# Tuning an antibody against a DUF1811 family protein

The target was a DUF1811 family protein from *Polycladospora coralii*.

Target sequence: MKSYSKMDRSTLLEEIKQLKHDLTKTKENGHDFQESVLTQQLRIARSYLVDPQSITLNKRYAVEDSSHLFHVLYLNGVMAWGKWEGSNETCAIPLSSLILVDNEAAQ

Starting antibody Fv, with heavy (HC) and light (LC) chains each numbered sequentially: VH: EVQLVQSGRGLVRPGGSLRLSCAASGFTLNDLLMSWVRQGPGMGLEWVSTIRWNIELEYYVDSVKGRFTISRDNSKDTLFLHMTSLRAEDTAVYYCAKEGILGGARGLFDSWGQGTLVTVSS VL: DIVMTQSPSTLSASVGDRVTITCRASQSISNSLAWYQQKPGKAPKLLMYKASSLQTGVPSRFSGSGSGTEFTLTISSLQTDDFATYYCQKSNTYPYTFGPGTKVEIK

Every structure and binding outcome described here was computationally predicted rather than measured.

## CDR-H2 and CDR-L3

The first mutant combined HC Y59P, LC N92F and LC Y94F. HC Y59 had packed against target E64 and hydrogen-bonded to it, while LC N92 and Y94 had grazed target S67 and E64, respectively. Predicted binding was far weaker than for the starting design. No reliable pose emerged, and no single mutation could be blamed.

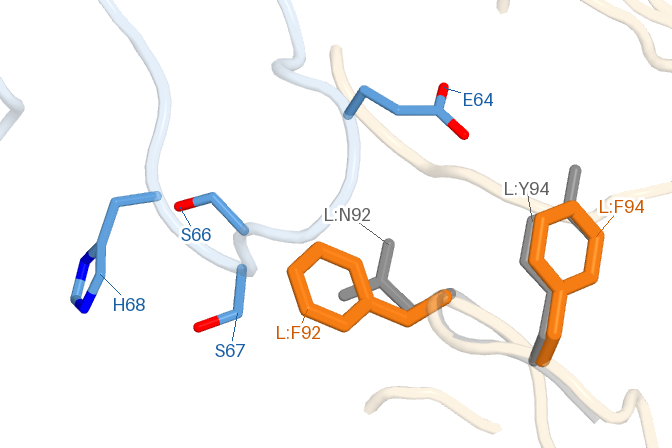
LC N92F and Y94F overlaid on the earlier pose near target E64 and S67, with old side chains gray, new ones orange and target residues blue. Only one of the repeated predictions is pictured each time, with dashes for its possible hydrogen bonds; only those that persist from model to model count as bonds in the text.

HC E56G removed a side chain that lay against target L13, at a position whose backbone hydrogen-bonded to target K20 and R46. This gave much weaker predicted binding. The antibody could not be placed with confidence, perhaps because glycine loosened the loop presenting those bonds.

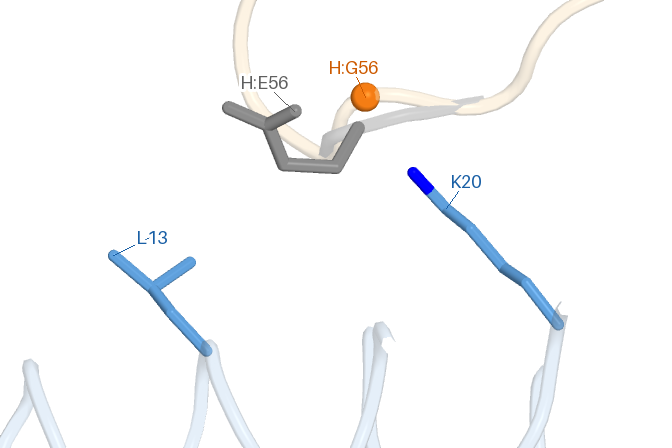
HC E56G overlaid on the earlier pose beside target L13 and K20.

## CDR-H3 and CDR-L3

HC I101V, G104A and R106K came together. HC I101 had packed against target A62, I99, V101 and E104, and HC G104 had brushed target A62, L69 and E104. HC R106 had rested on target A62 and I99 and formed a salt bridge with E64. Predicted binding was stronger, and this mutant became the running best.

HC V101 retained contact with target V101, HC A104 settled against target L69, and HC K106 hydrogen-bonded to the backbone of target V63 and S66 while touching I99. The HC G103 backbone also gained a hydrogen bond to target N103. The loop may have fitted better as a whole, though no mutation could be credited separately.

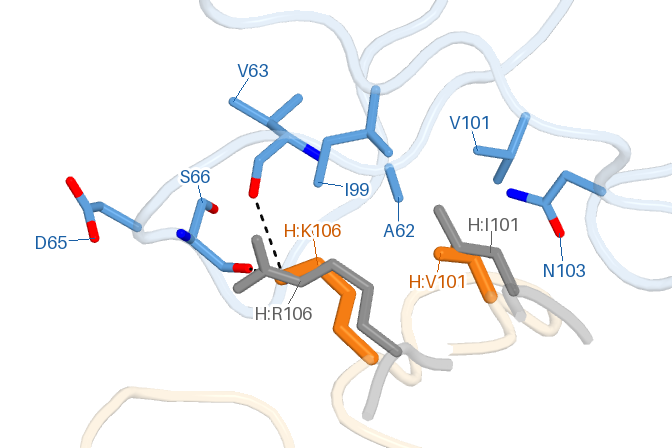
HC R106K and I101V among target V63, S66, I99 and V101.

LC Y94F, now tested alone, took the hydroxyl from a tyrosine that had skimmed target E64. Binding was predicted to be far weaker than for the running best. The antibody adopted a different pose, with LC F94 against target D65, S66 and S67 and a backbone hydrogen bond to D65. The hydroxyl may have suited this polar edge despite its slight contact.

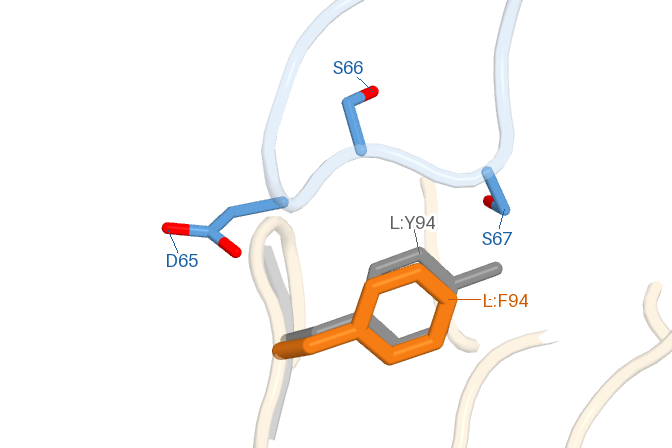
LC Y94F near target D65, S66 and S67, with the old binder overlaid on the new pose.

HC L102R replaced a leucine in marginal contact with target N103 and A105. Stronger predicted binding made this the running best, with the earlier CDR-H3 mutations retained. Arginine touched the same residues just as lightly, so direct contacts did not explain the gain. Its charge may have complemented the acidic target tail, which includes D102 and E104.

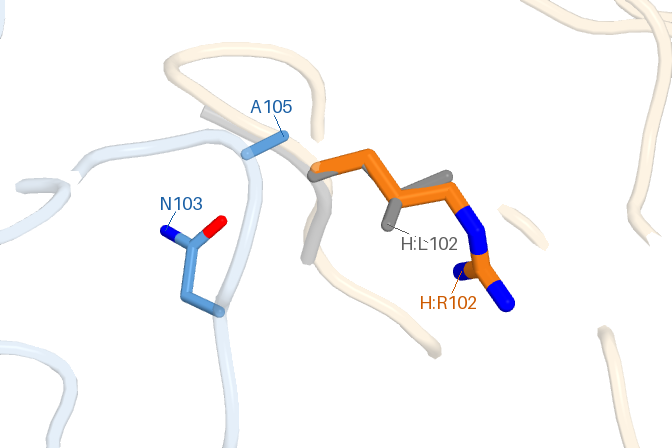
HC L102R beside target N103 and A105.

## The heavy-chain loops along the target's helices and tail

HC D31S shortened an aspartate that rested on target L100. Predicted binding weakened. Serine only grazed target L100 and D102, suggesting a loss of reach that a new contact between HC E56 and target L49 did not offset.

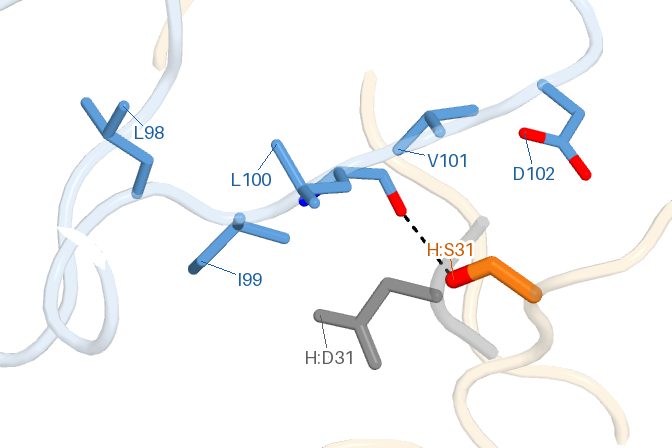
HC D31S near target L100 and D102.

The next mutant carried HC L29I, N54G and E56D. HC L29 had packed against target V101 and D102, HC N54 had brushed target L49, and the HC E56 backbone had bonded to target K20 and R46. The combination was weaker in predicted binding. HC D56 kept those bonds, adding a salt bridge to target K20 and packing against L13. However, HC I29 had no stable contact and HC Y59 stopped packing against target E64, losses that may have outweighed the gains.

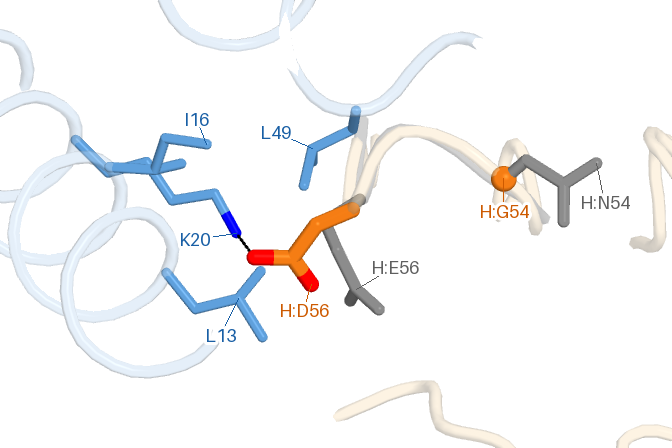
HC E56D and N54G with target L13, K20 and L49.

HC I55Q put a polar amide where isoleucine had nestled against target R46 and S96, its backbone hydrogen-bonded to R46. Modelled binding became much weaker. The pose shifted, glutamine found no lasting partner, and HC L29, D31 and E56 lost contacts too. The branched hydrophobic side chain had probably helped seat the wider interface.

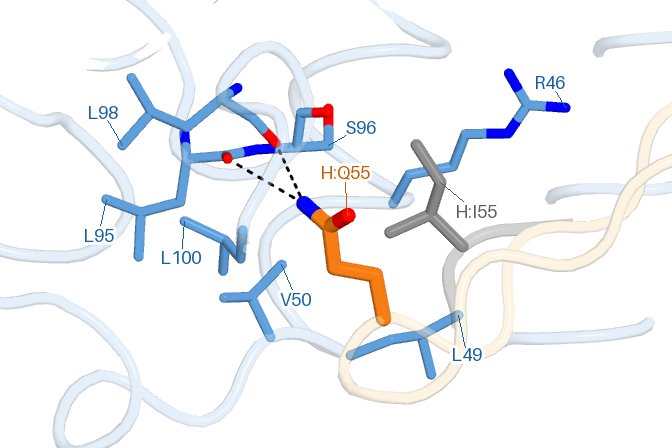
HC I55Q amid target R46, L49 and S96.

HC R102I exchanged the arginine that skirted target N103 and A105. The prediction was for far weaker binding. Isoleucine made similarly faint contact, while packing was lost between HC L29 and target D102 and between HC Y59 and target E64. With both leucine and isoleucine trailing arginine, this position seemed to prefer charge or polarity.

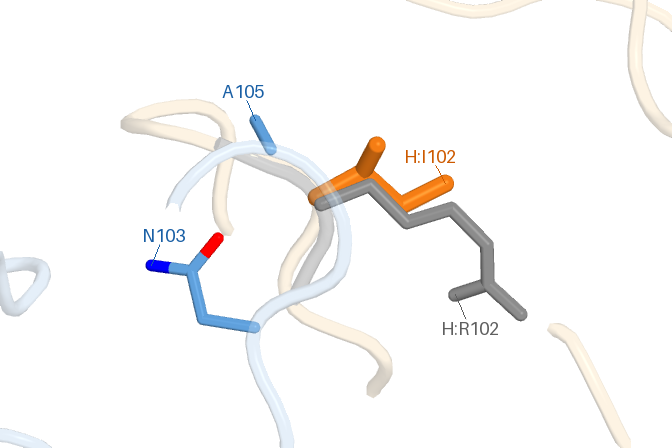
HC R102I beside target N103 and A105.

## CDR-H2 and CDR-H1

HC L57F enlarged a leucine lying against target R46 and E64. Predicted binding was essentially unchanged, and the running best was kept. Phenylalanine held only target R46, HC Y59 let go of target E64, and HC L29 left target D102. Gains elsewhere, including a salt bridge from HC K98 to target D102, may have compensated.

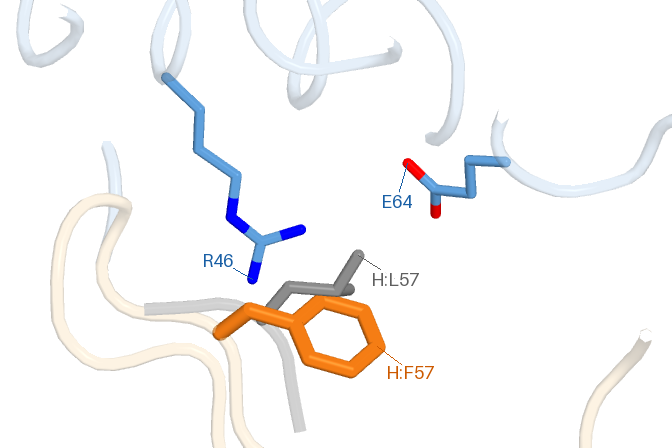
HC L57F with target R46 and E64.

HC D31N, R52S and L57M were introduced jointly. HC D31 had contacted target L100, and HC L57 target R46 and E64. HC R52 had formed a salt bridge with target E64, hydrogen-bonded to the backbone of S96 and L98, and leaned on I99. Predicted binding weakened sharply. Methionine preserved the leucine's contacts, but asparagine only skimmed the target and serine made no steady contact. Losing the arginine was a plausible cause, though this mutant did not isolate it.

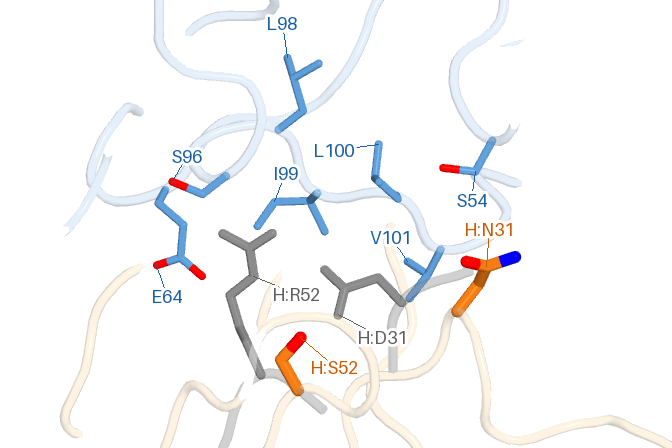
HC R52S and D31N near target E64, S96, L98 and L100.

HC E56W placed a bulky ring at the position whose backbone bonded to target K20 and R46. Much weaker binding was predicted. Tryptophan packed against target L13, I16 and K17, but the K20 bond disappeared, as did some packing by HC Y59 and A104. Accommodating the ring may have disturbed the fit elsewhere.

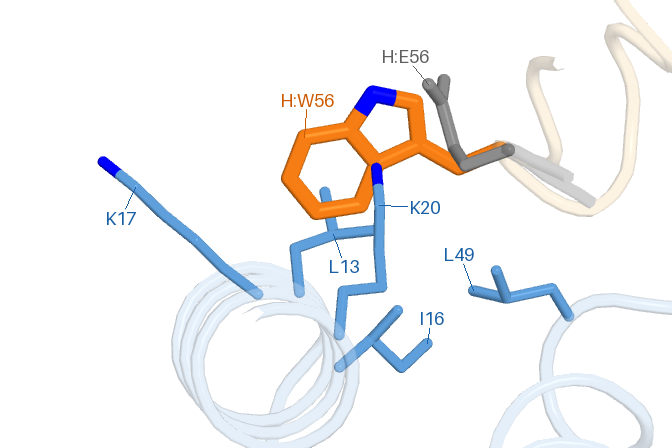
HC E56W alongside target L13, I16, K17 and K20.

HC N30S trimmed an asparagine that sat against target S54. The mutant was predicted to bind more weakly. Serine had no consistent contact, probably because it was too short.

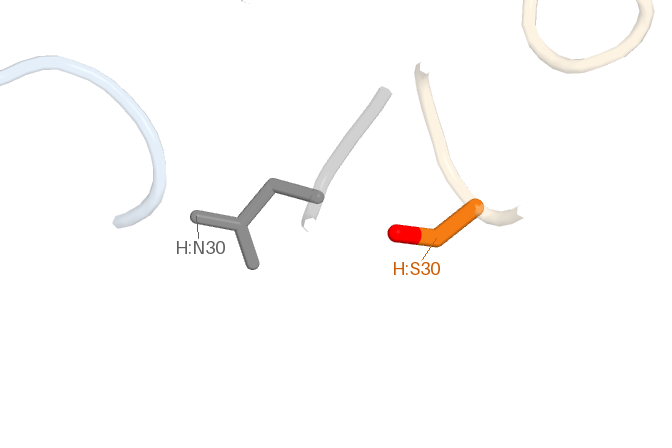
HC N30S with the old binder overlaid on the new pose and no target residue close enough to draw.

HC R52D reversed the charge of the residue linking target E64 with S96, L98 and I99. Computed binding was far weaker. No dependable pose was found. Aspartate would likely repel target E64, and it cannot donate arginine's hydrogen bonds to backbone carbonyls.

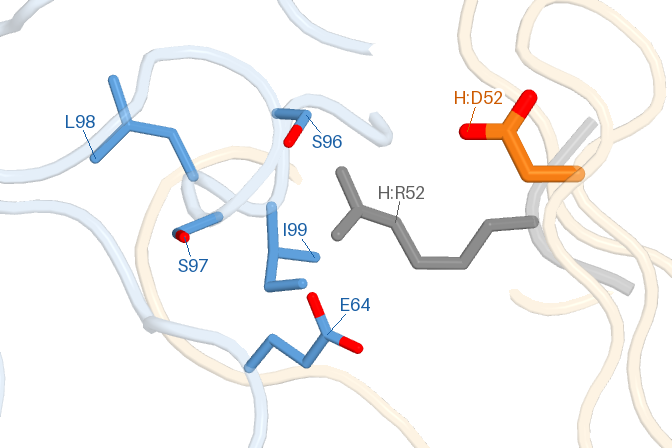
HC R52D near target E64, S96, L98 and I99.

## Around the CDR-H3 tip

HC G103L added a side chain to the glycine whose backbone bonded to target N103. Predicted binding came out weaker. Leucine made no stable contact, and HC L29 and A104 parted from target D102 and H68, respectively. The turn may have needed glycine's small size or backbone freedom.

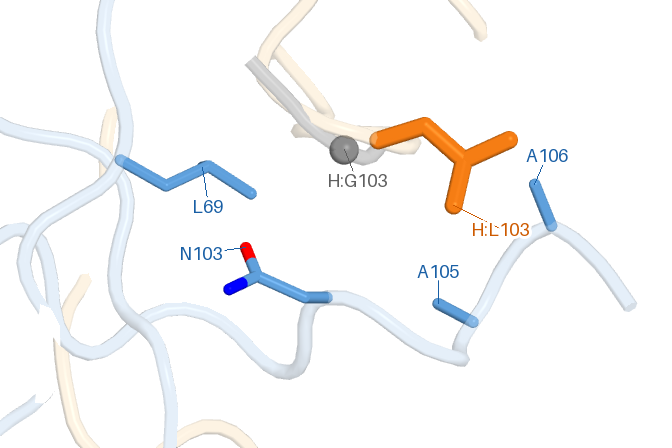
HC G103L near target L69, N103 and A105.

HC K106V replaced the lysine that reached the backbone of target V63 and S66 and lay against I99. Weaker predicted binding followed. Valine merely brushed target A62 and I99, presumably because it lacked both the length and the amino group for those hydrogen bonds.

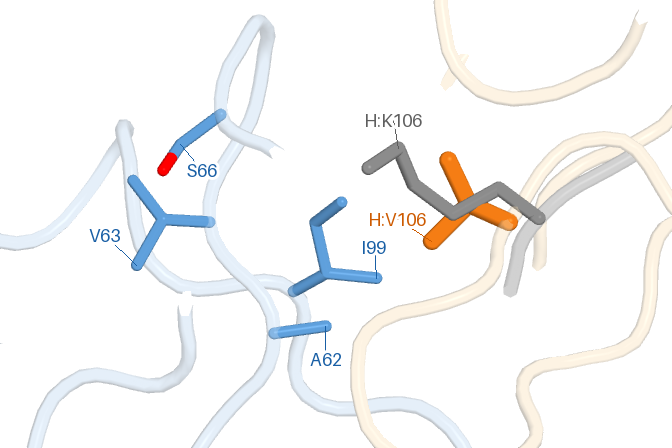
HC K106V with target A62, V63, S66 and I99.

Another mutant joined HC Y59K, V101Y and A104L. HC Y59 had engaged target E64, HC V101 had touched target V101 and N103, and HC A104 had met target H68 and L69. Predicted binding was much weaker. HC K59 formed a salt bridge with target D65 instead, HC Y101 kept only target V101, and HC L104 lay against target R60 and L69. The HC G103 bond to target N103 vanished. Crowding at the tip, loss of the E64 contacts, or both may have been responsible.

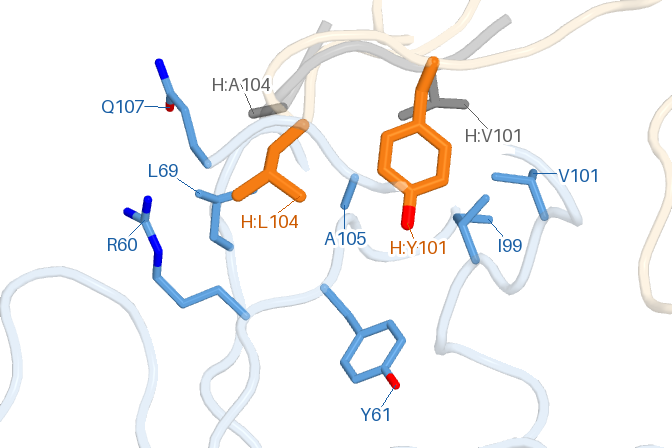
HC V101Y and A104L among target R60, L69 and V101.

HC G103D put an acid in place of the glycine bonded to target N103. Binding was far weaker in the prediction. That backbone bond survived and HC R102 gained a salt bridge to target E104, yet HC L29 and A104 lost the same contacts as with leucine. This again suggested that a side chain here distorted the fit, perhaps worsened by negative charge near the acidic tail.

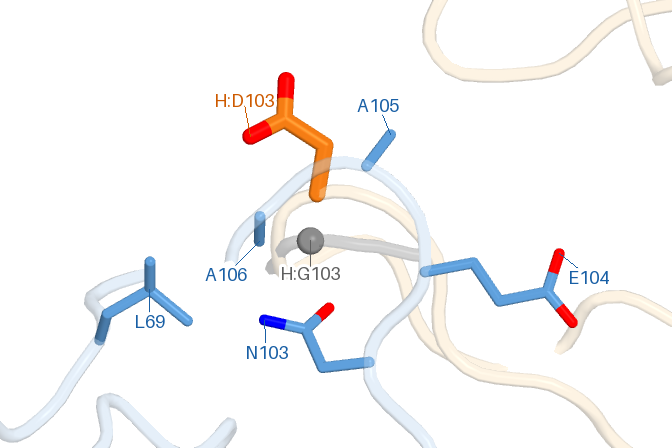
HC G103D near target N103 and E104.

## The interface as a whole

The best design overall carried HC I101V, L102R, G104A and R106K, and its predicted binding was far stronger than at the start, with a confidently modelled interface.

Final sequence: VH: EVQLVQSGRGLVRPGGSLRLSCAASGFTLNDLLMSWVRQGPGMGLEWVSTIRWNIELEYYVDSVKGRFTISRDNSKDTLFLHMTSLRAEDTAVYYCAKEGVRGAAKGLFDSWGQGTLVTVSS VL: DIVMTQSPSTLSASVGDRVTITCRASQSISNSLAWYQQKPGKAPKLLMYKASSLQTGVPSRFSGSGSGTEFTLTISSLQTDDFATYYCQKSNTYPYTFGPGTKVEIK

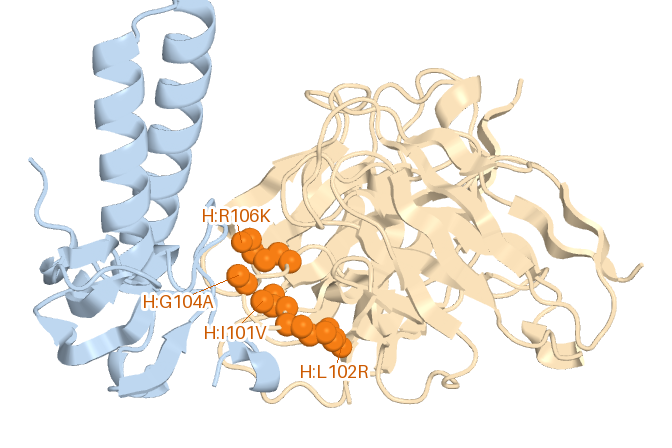
The final complex, with the target pale blue, the binder pale orange and mutated side chains as orange spheres.

The predictions favored keeping CDR-H2 intact: arginine at HC 52 to link target E64 with the S96 and L98 backbone, and hydrophobic residues at HC 55 and 57 against target R46. They also favored retaining HC E56 near target K20 and HC Y59 on target E64. In CDR-H1, HC N30 and D31 were preferred over serine, apparently for their reach to target S54 and L100.

In CDR-H3, they favored compact side chains at HC 101 and 104, although these were tested only in combinations, along with arginine at HC 102, glycine at HC 103 and a long, positive hydrogen-bond donor at HC 106. They argued against acids at HC 52 or 103, glycine or tryptophan at HC 56, glutamine at HC 55, aliphatic residues at HC 102 and removal of the LC Y94 hydroxyl. New local contacts were generally not favored when they cost established ones elsewhere.